Mutations in an antibody Fv modelled against a Capnocytophaga DUF4065 domain-containing protein

The target is a DUF4065 domain-containing protein from Capnocytophaga: MSYNVNQVANWLIEKANNADNGDSITNLKLQKLLYYMQGYYLAVFGKPLFEEDIEAWQYGPVVPKSYDKFSTYGKGVLMPTSEGVASFKEEEEELLNEVFEVYNDYSAVGLMHKTHNEPTWKETPIGKGNVISKEKMSKYFATKIDWNA

The starting Fv, numbered sequentially along each chain (H: heavy, L: light; target residues have no prefix), is: VH: DVQLQESGPSLVKPSQTLSLTCSVTGDSVDSNIISWIRKFPGNRLEYMGFVAYNGVPNYNPSLKSRISITRDTSKNQYYLDLNSVTTEDTATYYCANFIGRYWGQGTLVTVSA VL: DIVLTQSPATLSVTPGNSVSLSCRASQSVKKLVHWYQQKSHESPRLLIKYASTSLSGIPSRFSGSGSGTDFTLSINSVETEDFGMYFCQQGVLFPRTFGGGTKLEIK

The predicted pose of the binder on its target:
């Protein structure tokens, strides 16, 4: 079973807004965090966290439906929508909490630069409609579960 | 509730391969990720690794060259192989679910000539 | 690797008194610390996740606190069944590591 991407986004926005550290969560940062959440979830659980595709845009990976949802904020700090917060199974939430703690420490621009050096984004043509395959994400993030590598 | 049980030999000779099985039974067994953990004499715990739902393993770097963790989904069994063992691998071996809520009883494996 | 240092190594307490067990990380682990109890001849038992979140069925006398590098497990009014080893653990995605343990024993 996969989750509603907007409810996953709301979960991230709430965590970021309540975090003691890290930059404010903007639409740019949200899209990068969604990409990392999906990648690690695919690698560990072998299924997608959400079904929506992630595309390779100029400033890094983007979930277009989620990006459009929050576009009225411009570059501003996001607030959760009325769609509610995803409720994860305990083992899923443990993984997603760790991913959040690691990647929330980066700025939006920092995450953009980091994604530009990853084969998932690099090996996908830049532009709307150009999907970063779930298979490519799963393969790449399986090599990244060891954070020291 | 999920129940885990380790099985395998209690004595292994140096340079041989230590092979253990974790059998998983009970409610909600279908989606478990099973980890292997060992406790040395002196009460030190070491996380050894796990295998993802898609069969991709994640190993403690200190064991990476010697360890293999696999699964048989049709039997709900998880396997640990540790190659080229020495007396320093003497420990109680546990399997546990990913979050550490359910643990097996543990099995003591002694590595001795 | 992130090293967790638990202190003291052994803590002697009279039942009914309260104790605090320390776990220190070599670098920040945010709130990603979990506490286990292990009694003689038993498997580890998960008590606390994310520094302070108690699992269902864990007696209320157990509580956890801390963030960053310094974490504490508190046991209010220790009972005789509480004696044993206590371990802290960090991480899910990093090489997970355990502290060296604190032995809680009867005074």
């Amino acid at each position: 079973m996969s989750y509603n991407v907007n409810q996953v986004a709301n979960w991230l926005i709430e965590k970021a807004n309540n975090a003691d550290n890290g930059d404010s969560i903007t639409n740019l940062k949200l899209q990068k965090l969604l990409y990392y959440m999906q990648g690690y979830y695919l690698a560990v659980f072998g299924k997608p966290l959400f079904e929506e595709d992630i595309e390779a845009w100029q400033y890094g990976p983007v979930v277009p439906k989620s990006y459009d949802k929050f576009s009225t904020y411009g570059k501003g700090v996001l607030m959760p929508t009325s769609e509610g917060v995803a409720s994860f199974k305990e083992e899923e939430e443990e993984l997603l909490n760790e991913v959040f703690e690691v990647y929330n420490d980066y700025s939006a621009v920092g995450l953009m630069h980091k994604t530009h050096n990853e084969p998932t984004w690099k090996e996908t043509p830049i532009g709307k409609g150009n999907v970063i395959s779930k298979e490519k994400m799963s393969k790449y993030f399986a090599t990244k579960i060891d954070w020291n590598a | 509730d999920v129940q885990l049980q380790e099985s395998g030999p209690s004595l292994v000779k140096p340079s041989q391969t230590l092979s253990l099985t974790c059998s998983v039974t009970g409610d909600s067994v279908d989606s478990n990720i099973i980890s292997w953990i060992r406790k040395f004499p002196g009460n030190r715990l070491e996380y050894m690794g796990f295998v993802a739902y898609n069969g991709v393993p994640n190993y403690n770097p200190s064991l990476k060259s010697r360890i293999s963790i696999t699964r048989d989904t049709s039997k709900n069994q998880y396997y640990l192989d540790l190659n080229s063992v020495t007396t320093e691998d003497t420990a109680t071996y546990y399997c546990a679910n990913f979050i550490g809520r359910y643990w097996g009883q543990g099995t003591l494996v002694t590595v001795s000539a | 690797d992130i090293v967790l240092t638990q202190s003291p190594a052994t803590l002697s307490v009279t039942p009914g008194n309260s104790v605090s067990l320390s776990c220190r990380a070599s670098q920040s682990v945010k709130k990603l610390v979990h506490w286990y109890q292990q009694k003689s001849h038993e498997s580890p038992r998960l008590l606390i996740k994310y520094a302070s979140t108690s699992l269902s069925g864990i007696p209320s006398r157990f509580s956890g606190s801390g963030s960053g590098t310094d974490f504490t497990l508190s046991i209010n009014s220790v009972e005789t069944e509480d004696f044993g080893m206590y371990f802290c653990q960090q991480g899910v995605l990093f090489p997970r590591t355990f502290g060296g343990g604190t032995k809680l024993e009867i005074k």

All structures and binding outcomes here are computational estimates, and none has been measured.

With H:F98L, the binder is expected to bind about as tightly as the starting design. In CDR-H3, H:Phe98 only grazes Val44 and Glu91, whereas the leucine rests against Glu91 and hydrogen-bonds to it through the backbone. The phenyl ring appears dispensable, but the mutation is not kept.

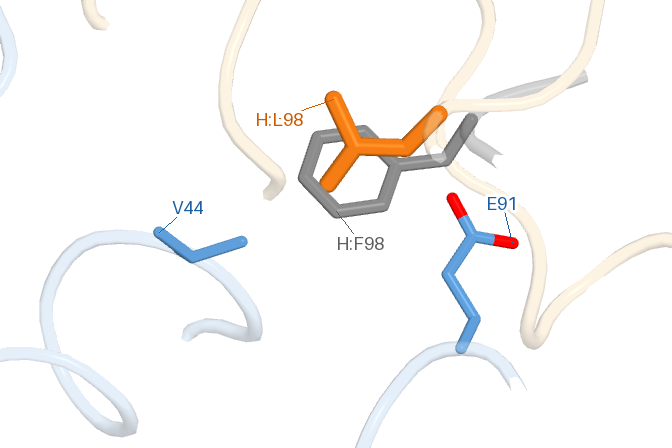
H:F98L beside Val44 and Glu91, with the old side chain gray, the new one orange and target residues blue. Only one of the repeated predictions is pictured each time, with dashes for its possible hydrogen bonds; the discussion ignores those that don't recur across predictions.

The H:N54Q variant's predicted affinity probably stays level with that of the starting design. The longer CDR-H2 amide meets Ser138 instead of Gly46, and the pose shifts. H:Tyr53 gains Gly46 while H:Ile33 loses Phe45 and H:Ala52 loses Val44, so gains and losses may cancel. The starting design stands.

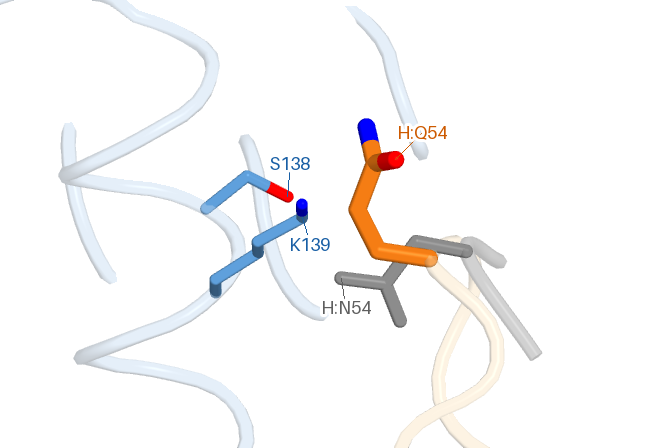
H:N54Q with Ser138 and Lys139, the old binder superposed on the new pose.

H:I33N is expected to weaken the complex greatly and is discarded. H:Ile33, in CDR-H1, lies against Val44 and Phe45, and with asparagine there the binder cannot be placed reliably on the target. A polar amide is probably a poor partner for this hydrophobic patch.

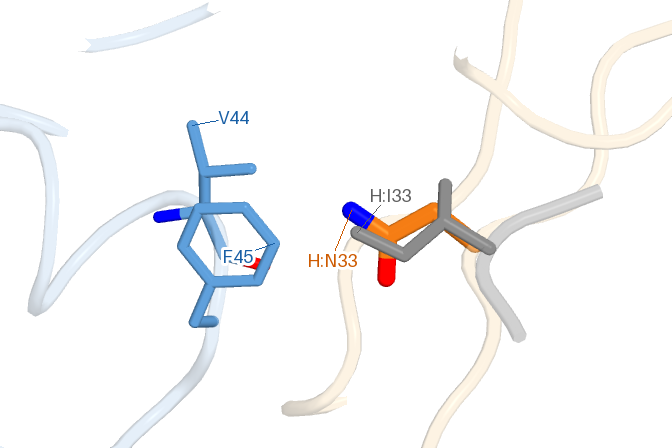
H:I33N with Val44 and Phe45, the variant superposed on the earlier design's pose.

H:I99A greatly improves predicted binding and gives the best design so far. The CDR-H3 isoleucine contacts Glu90, Glu91 and Glu94, while alanine keeps Glu90 and Glu91. Glu94 now forms a salt bridge with L:Arg96, and H:Val56 reaches Ala142 and Ile145. Removing a branched hydrophobic group from among the carboxylates may let the surrounding loops settle better.

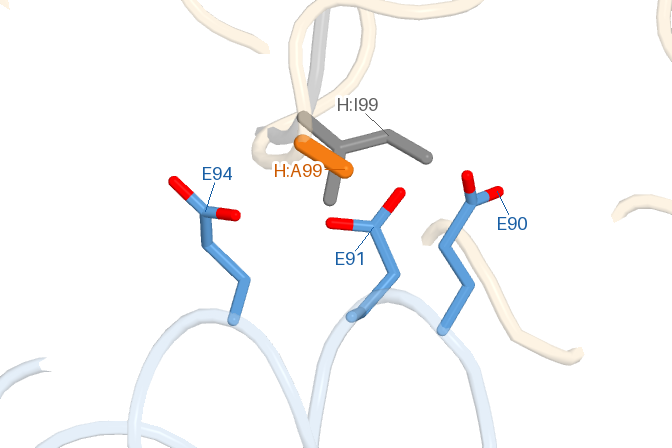
H:I99A with Glu90, Glu91 and Glu94.

Binding to the target under H:F98Y/L:P95Q is predicted to improve, and both mutations are carried forward. Where H:Phe98 rested on Glu91, tyrosine makes a backbone hydrogen bond to it, lies against Glu94 and Leu95, and hydrogen-bonds to Glu98. In CDR-L3, L:Gln95 retains the proline's contact with Trp147 and adds a hydrogen bond to Asn148. The new polar contacts may outweigh the loss of the L:Arg96 bridge to Glu94, although neither mutation is tested alone.

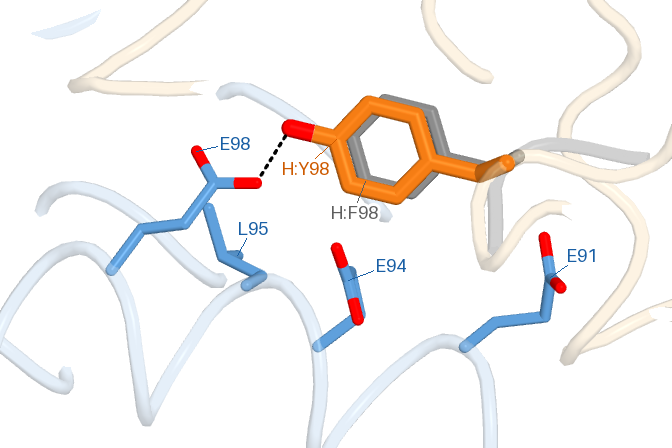
H:F98Y with Glu91, Glu94, Leu95 and Glu98.

With H:D30M/H:N58Y/L:L32A/L:Y50H, the binder is expected to bind far less tightly than the best design so far. In CDR-L1, alanine gives up the packing of L:Leu32 against Glu98 and Glu101. In CDR-L2, histidine keeps the hydrogen bond of L:Tyr50 to Glu94 but loses that to Asn97. H:Tyr58 touches Ile145 without the asparagine's bond to its backbone, and H:Met30 loses a marginal contact with Lys89. These losses plausibly add up, and the set is dropped.

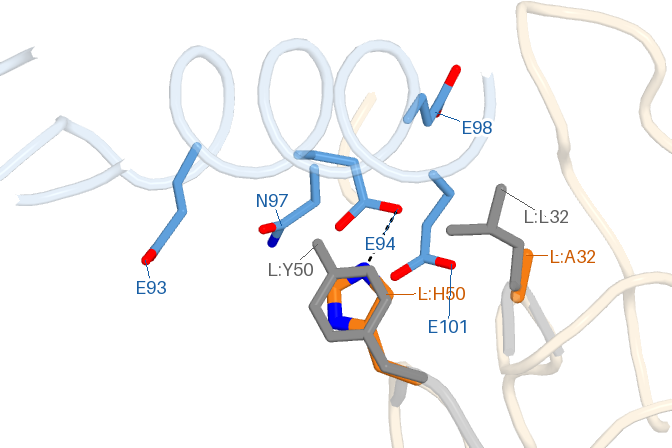
L:Y50H and L:L32A with Glu93, Glu94, Asn97, Glu98 and Glu101.

The H:N97K/L:K30R variant's computed affinity probably matches that of the best design so far. In CDR-H3, H:Lys97 still touches Glu91 but lacks the asparagine's hydrogen bond. In CDR-L1, L:Arg30 preserves the lysine's salt bridge to Asp105, adding contact with Val102 and a bond to the Glu101 backbone. Either cation seems to suit Asp105, and neither mutation is retained.

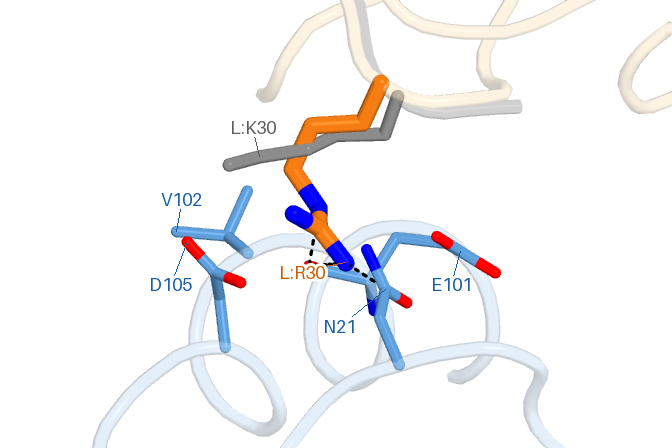
L:K30R with Asn21, Glu101, Val102 and Asp105.

H:S31V/H:Y53V/L:K31T/L:G91S is expected to strengthen the complex and becomes the best design so far. In CDR-H2, H:Val53 keeps the tyrosine's main-chain hydrogen bond with Val44 and its contact with Phe45, suggesting that the ring is unnecessary. In CDR-L1, L:Thr31 trades a salt bridge with Asp20 for a hydrogen bond to Glu101. H:Val31 loses the serine's contact with Lys89 and, like L:Ser91, only skims the target. Nearby, H:Asp30 now lies against Lys89, and H:Asn32 takes over hydrogen bonding to Glu91 from H:Asn97 and H:Tyr98. The gain cannot be assigned to any single mutation.

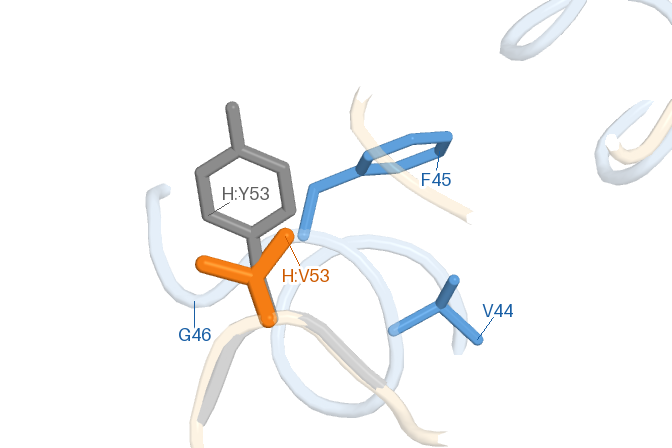
H:Y53V with Val44, Phe45 and Gly46.

H:I33P/L:L32F weakens predicted binding and is set aside. H:Pro33 touches Phe45 instead of Val44 and, having no amide hydrogen, cannot donate the isoleucine's backbone hydrogen bond to Glu91. Neighbouring H:Asn32 also loses its bonds to Glu91. L:Phe32 keeps the leucine's contacts and adds Asn97, so disruption of CDR-H1 is the likelier cause, though the pair is not separated.

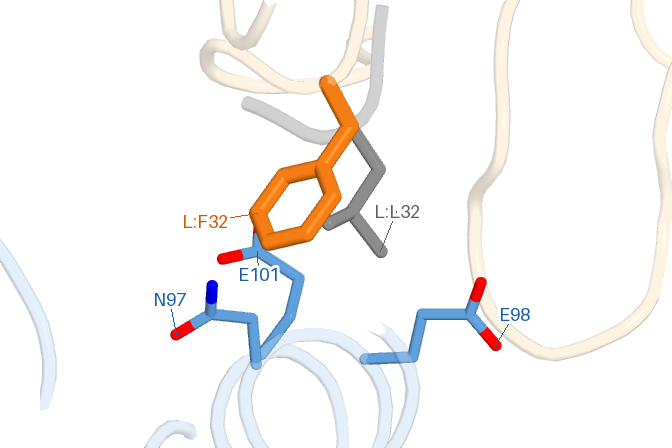
L:L32F with Asn97, Glu98 and Glu101.

Binding under H:D30E/H:A99P is predicted to be preserved, and the best design so far stays in place. In CDR-H1, H:Glu30 loses the aspartate's salt bridge to Lys89, while H:Pro99 adds Glu91 to the alanine's contacts with Glu90 and Glu94. The changes may be individually minor or may offset each other.

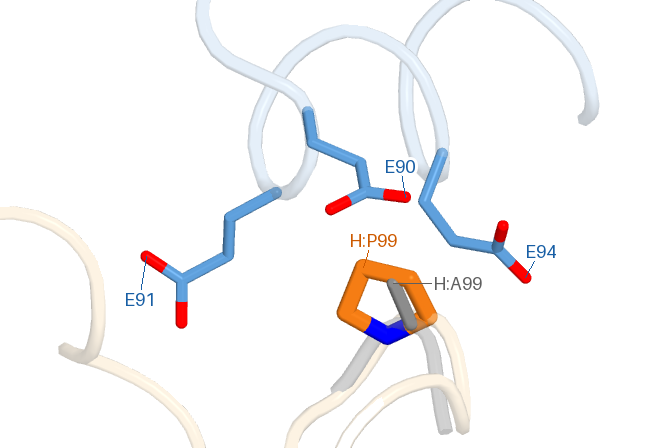
H:A99P with Glu90, Glu91 and Glu94.

With H:A99K, the binder is expected to bind about as tightly as before, so alanine stays. Lysine keeps the contacts with Glu90 and Glu94 and forms a salt bridge to Glu90, but L:Arg96 loses its bridge to Glu94, perhaps an even exchange. Because this long side chain is tolerated, the earlier drawback of isoleucine probably reflects shape or hydrophobicity more than size.

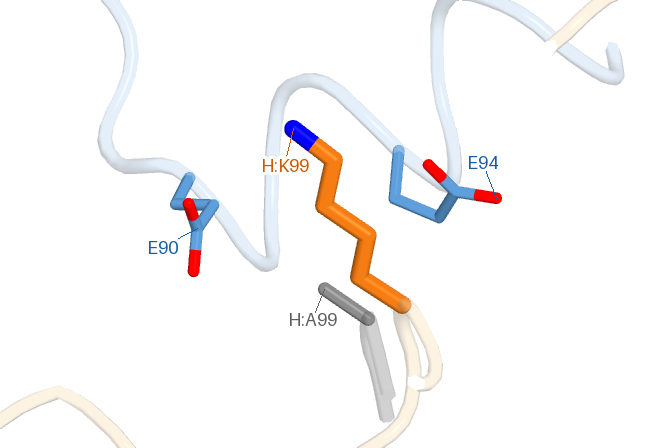
H:A99K with Glu90 and Glu94.

The H:I33V/H:A52Y variant's predicted affinity probably sinks far below that of the best design so far, and the pair is rejected. H:Val33 retains the backbone bond to Glu91 but no longer reaches Val44. In CDR-H2, H:Tyr52 keeps the alanine's contact with Val44, adding packing against Ile145 and a bond to its backbone. The contacts alone do not explain so large a fall; the shorter side chain at H:33 or crowding by the tyrosine could contribute.

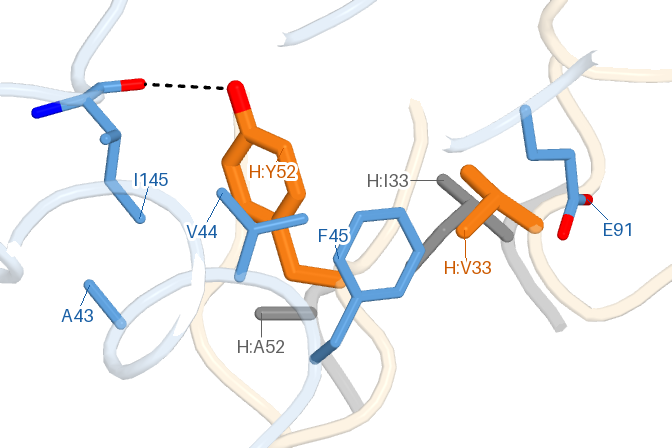
H:A52Y and H:I33V with Ala43, Val44, Phe45, Glu91 and Ile145.

H:Y98L/H:Y102Q is expected to leave the strength of the complex essentially unchanged and is not adopted. H:Leu98 keeps the tyrosine's contact with Glu94 but loses Leu95, and either residue at H:102, at the end of CDR-H3, merely brushes Glu90. As in the first variant, H:98 does not appear to need an aromatic ring.

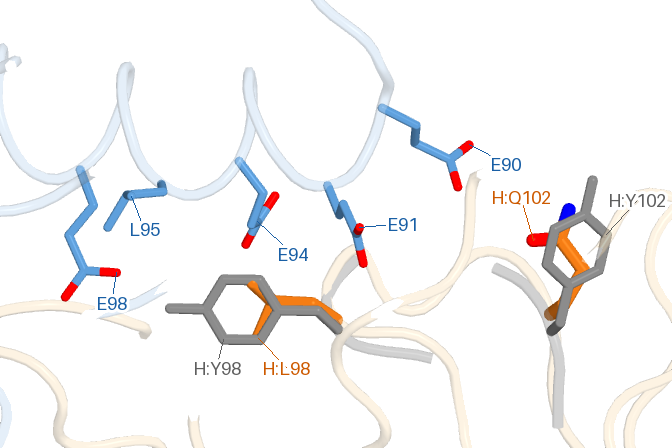
H:Y98L and H:Y102Q with Glu90, Glu91, Glu94, Leu95 and Glu98.

H:N32D/H:N58F/H:A99R/L:K49N weakens modelled binding and is not carried forward. Unlike alanine, H:Arg99 forms salt bridges with Glu90, Glu93 and Glu94, but Glu94 loses its bridges to L:Arg96 and to framework residue L:Lys49. H:Asp32 replaces a side-chain hydrogen bond to Glu91 with a nearby like charge. H:Phe58 lies along Ile145, Asp146 and Trp147 but cannot bond to the Ile145 backbone. Repulsion and lost polar contacts may together outweigh what the arginine adds.

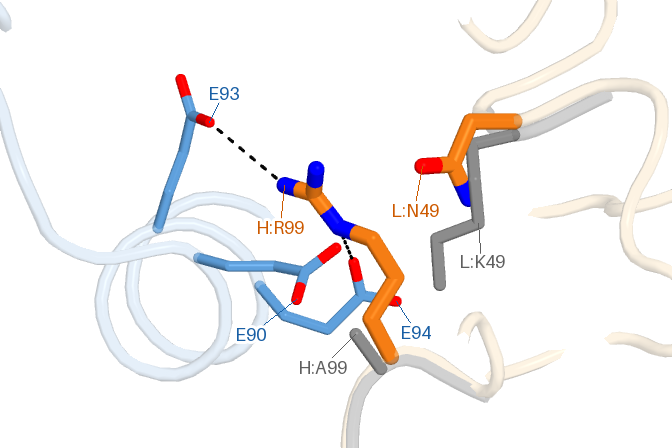
H:A99R and L:K49N with Glu90, Glu93 and Glu94.

The best design overall, predicted to bind far more tightly than the start, carries H:S31V/H:Y53V/H:F98Y/H:I99A/L:K31T/L:G91S/L:P95Q: VH: DVQLQESGPSLVKPSQTLSLTCSVTGDSVDVNIISWIRKFPGNRLEYMGFVAVNGVPNYNPSLKSRISITRDTSKNQYYLDLNSVTTEDTATYYCANYAGRYWGQGTLVTVSA VL: DIVLTQSPATLSVTPGNSVSLSCRASQSVKTLVHWYQQKSHESPRLLIKYASTSLSGIPSRFSGSGSGTDFTLSINSVETEDFGMYFCQQSVLFQRTFGGGTKLEIK

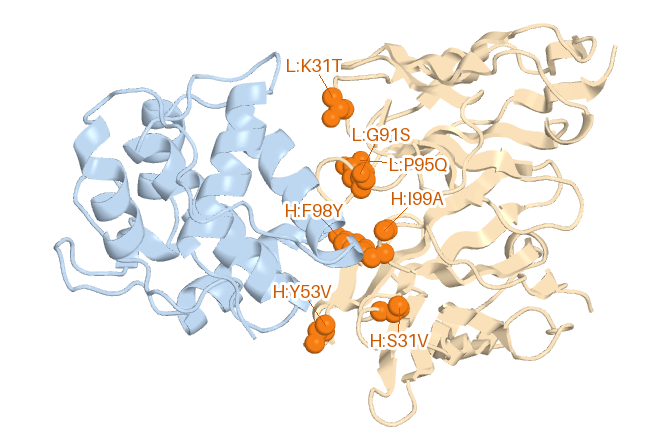
The final complex, with the target pale blue, the binder pale orange and side chains that differ from the start as orange spheres.

The predictions favor a binder that meets the acidic helical surface from Glu90 to Asp105 with cations and hydrogen-bond donors. H:Arg101 pairs with Glu90, L:Lys49 with Glu94, L:Arg96 with Glu94 and Glu98, and lysine or arginine at L:30 with Asp105. Neutral donors at H:32, L:31 and L:50 and a leucine at L:32 complete this face. At H:99, alanine is strongly preferred to isoleucine, while lysine and apparently proline are tolerated without further gain. H:98 accepts tyrosine or leucine.

Around Val44, Phe45 and Ile145, the favored side chains are mostly nonpolar: isoleucine at H:33, alanine at H:52, valine at H:53 and H:56, and phenylalanine at L:94, with H:Asn58 bonding to the Ile145 backbone. The clearest substitution to avoid is polar asparagine at H:33. Evidence from combined mutations also argues, less firmly, against proline or valine there, a bulky H:52, an acidic H:32, an aromatic H:58, a truncated L:32 and loss of the charge at L:49.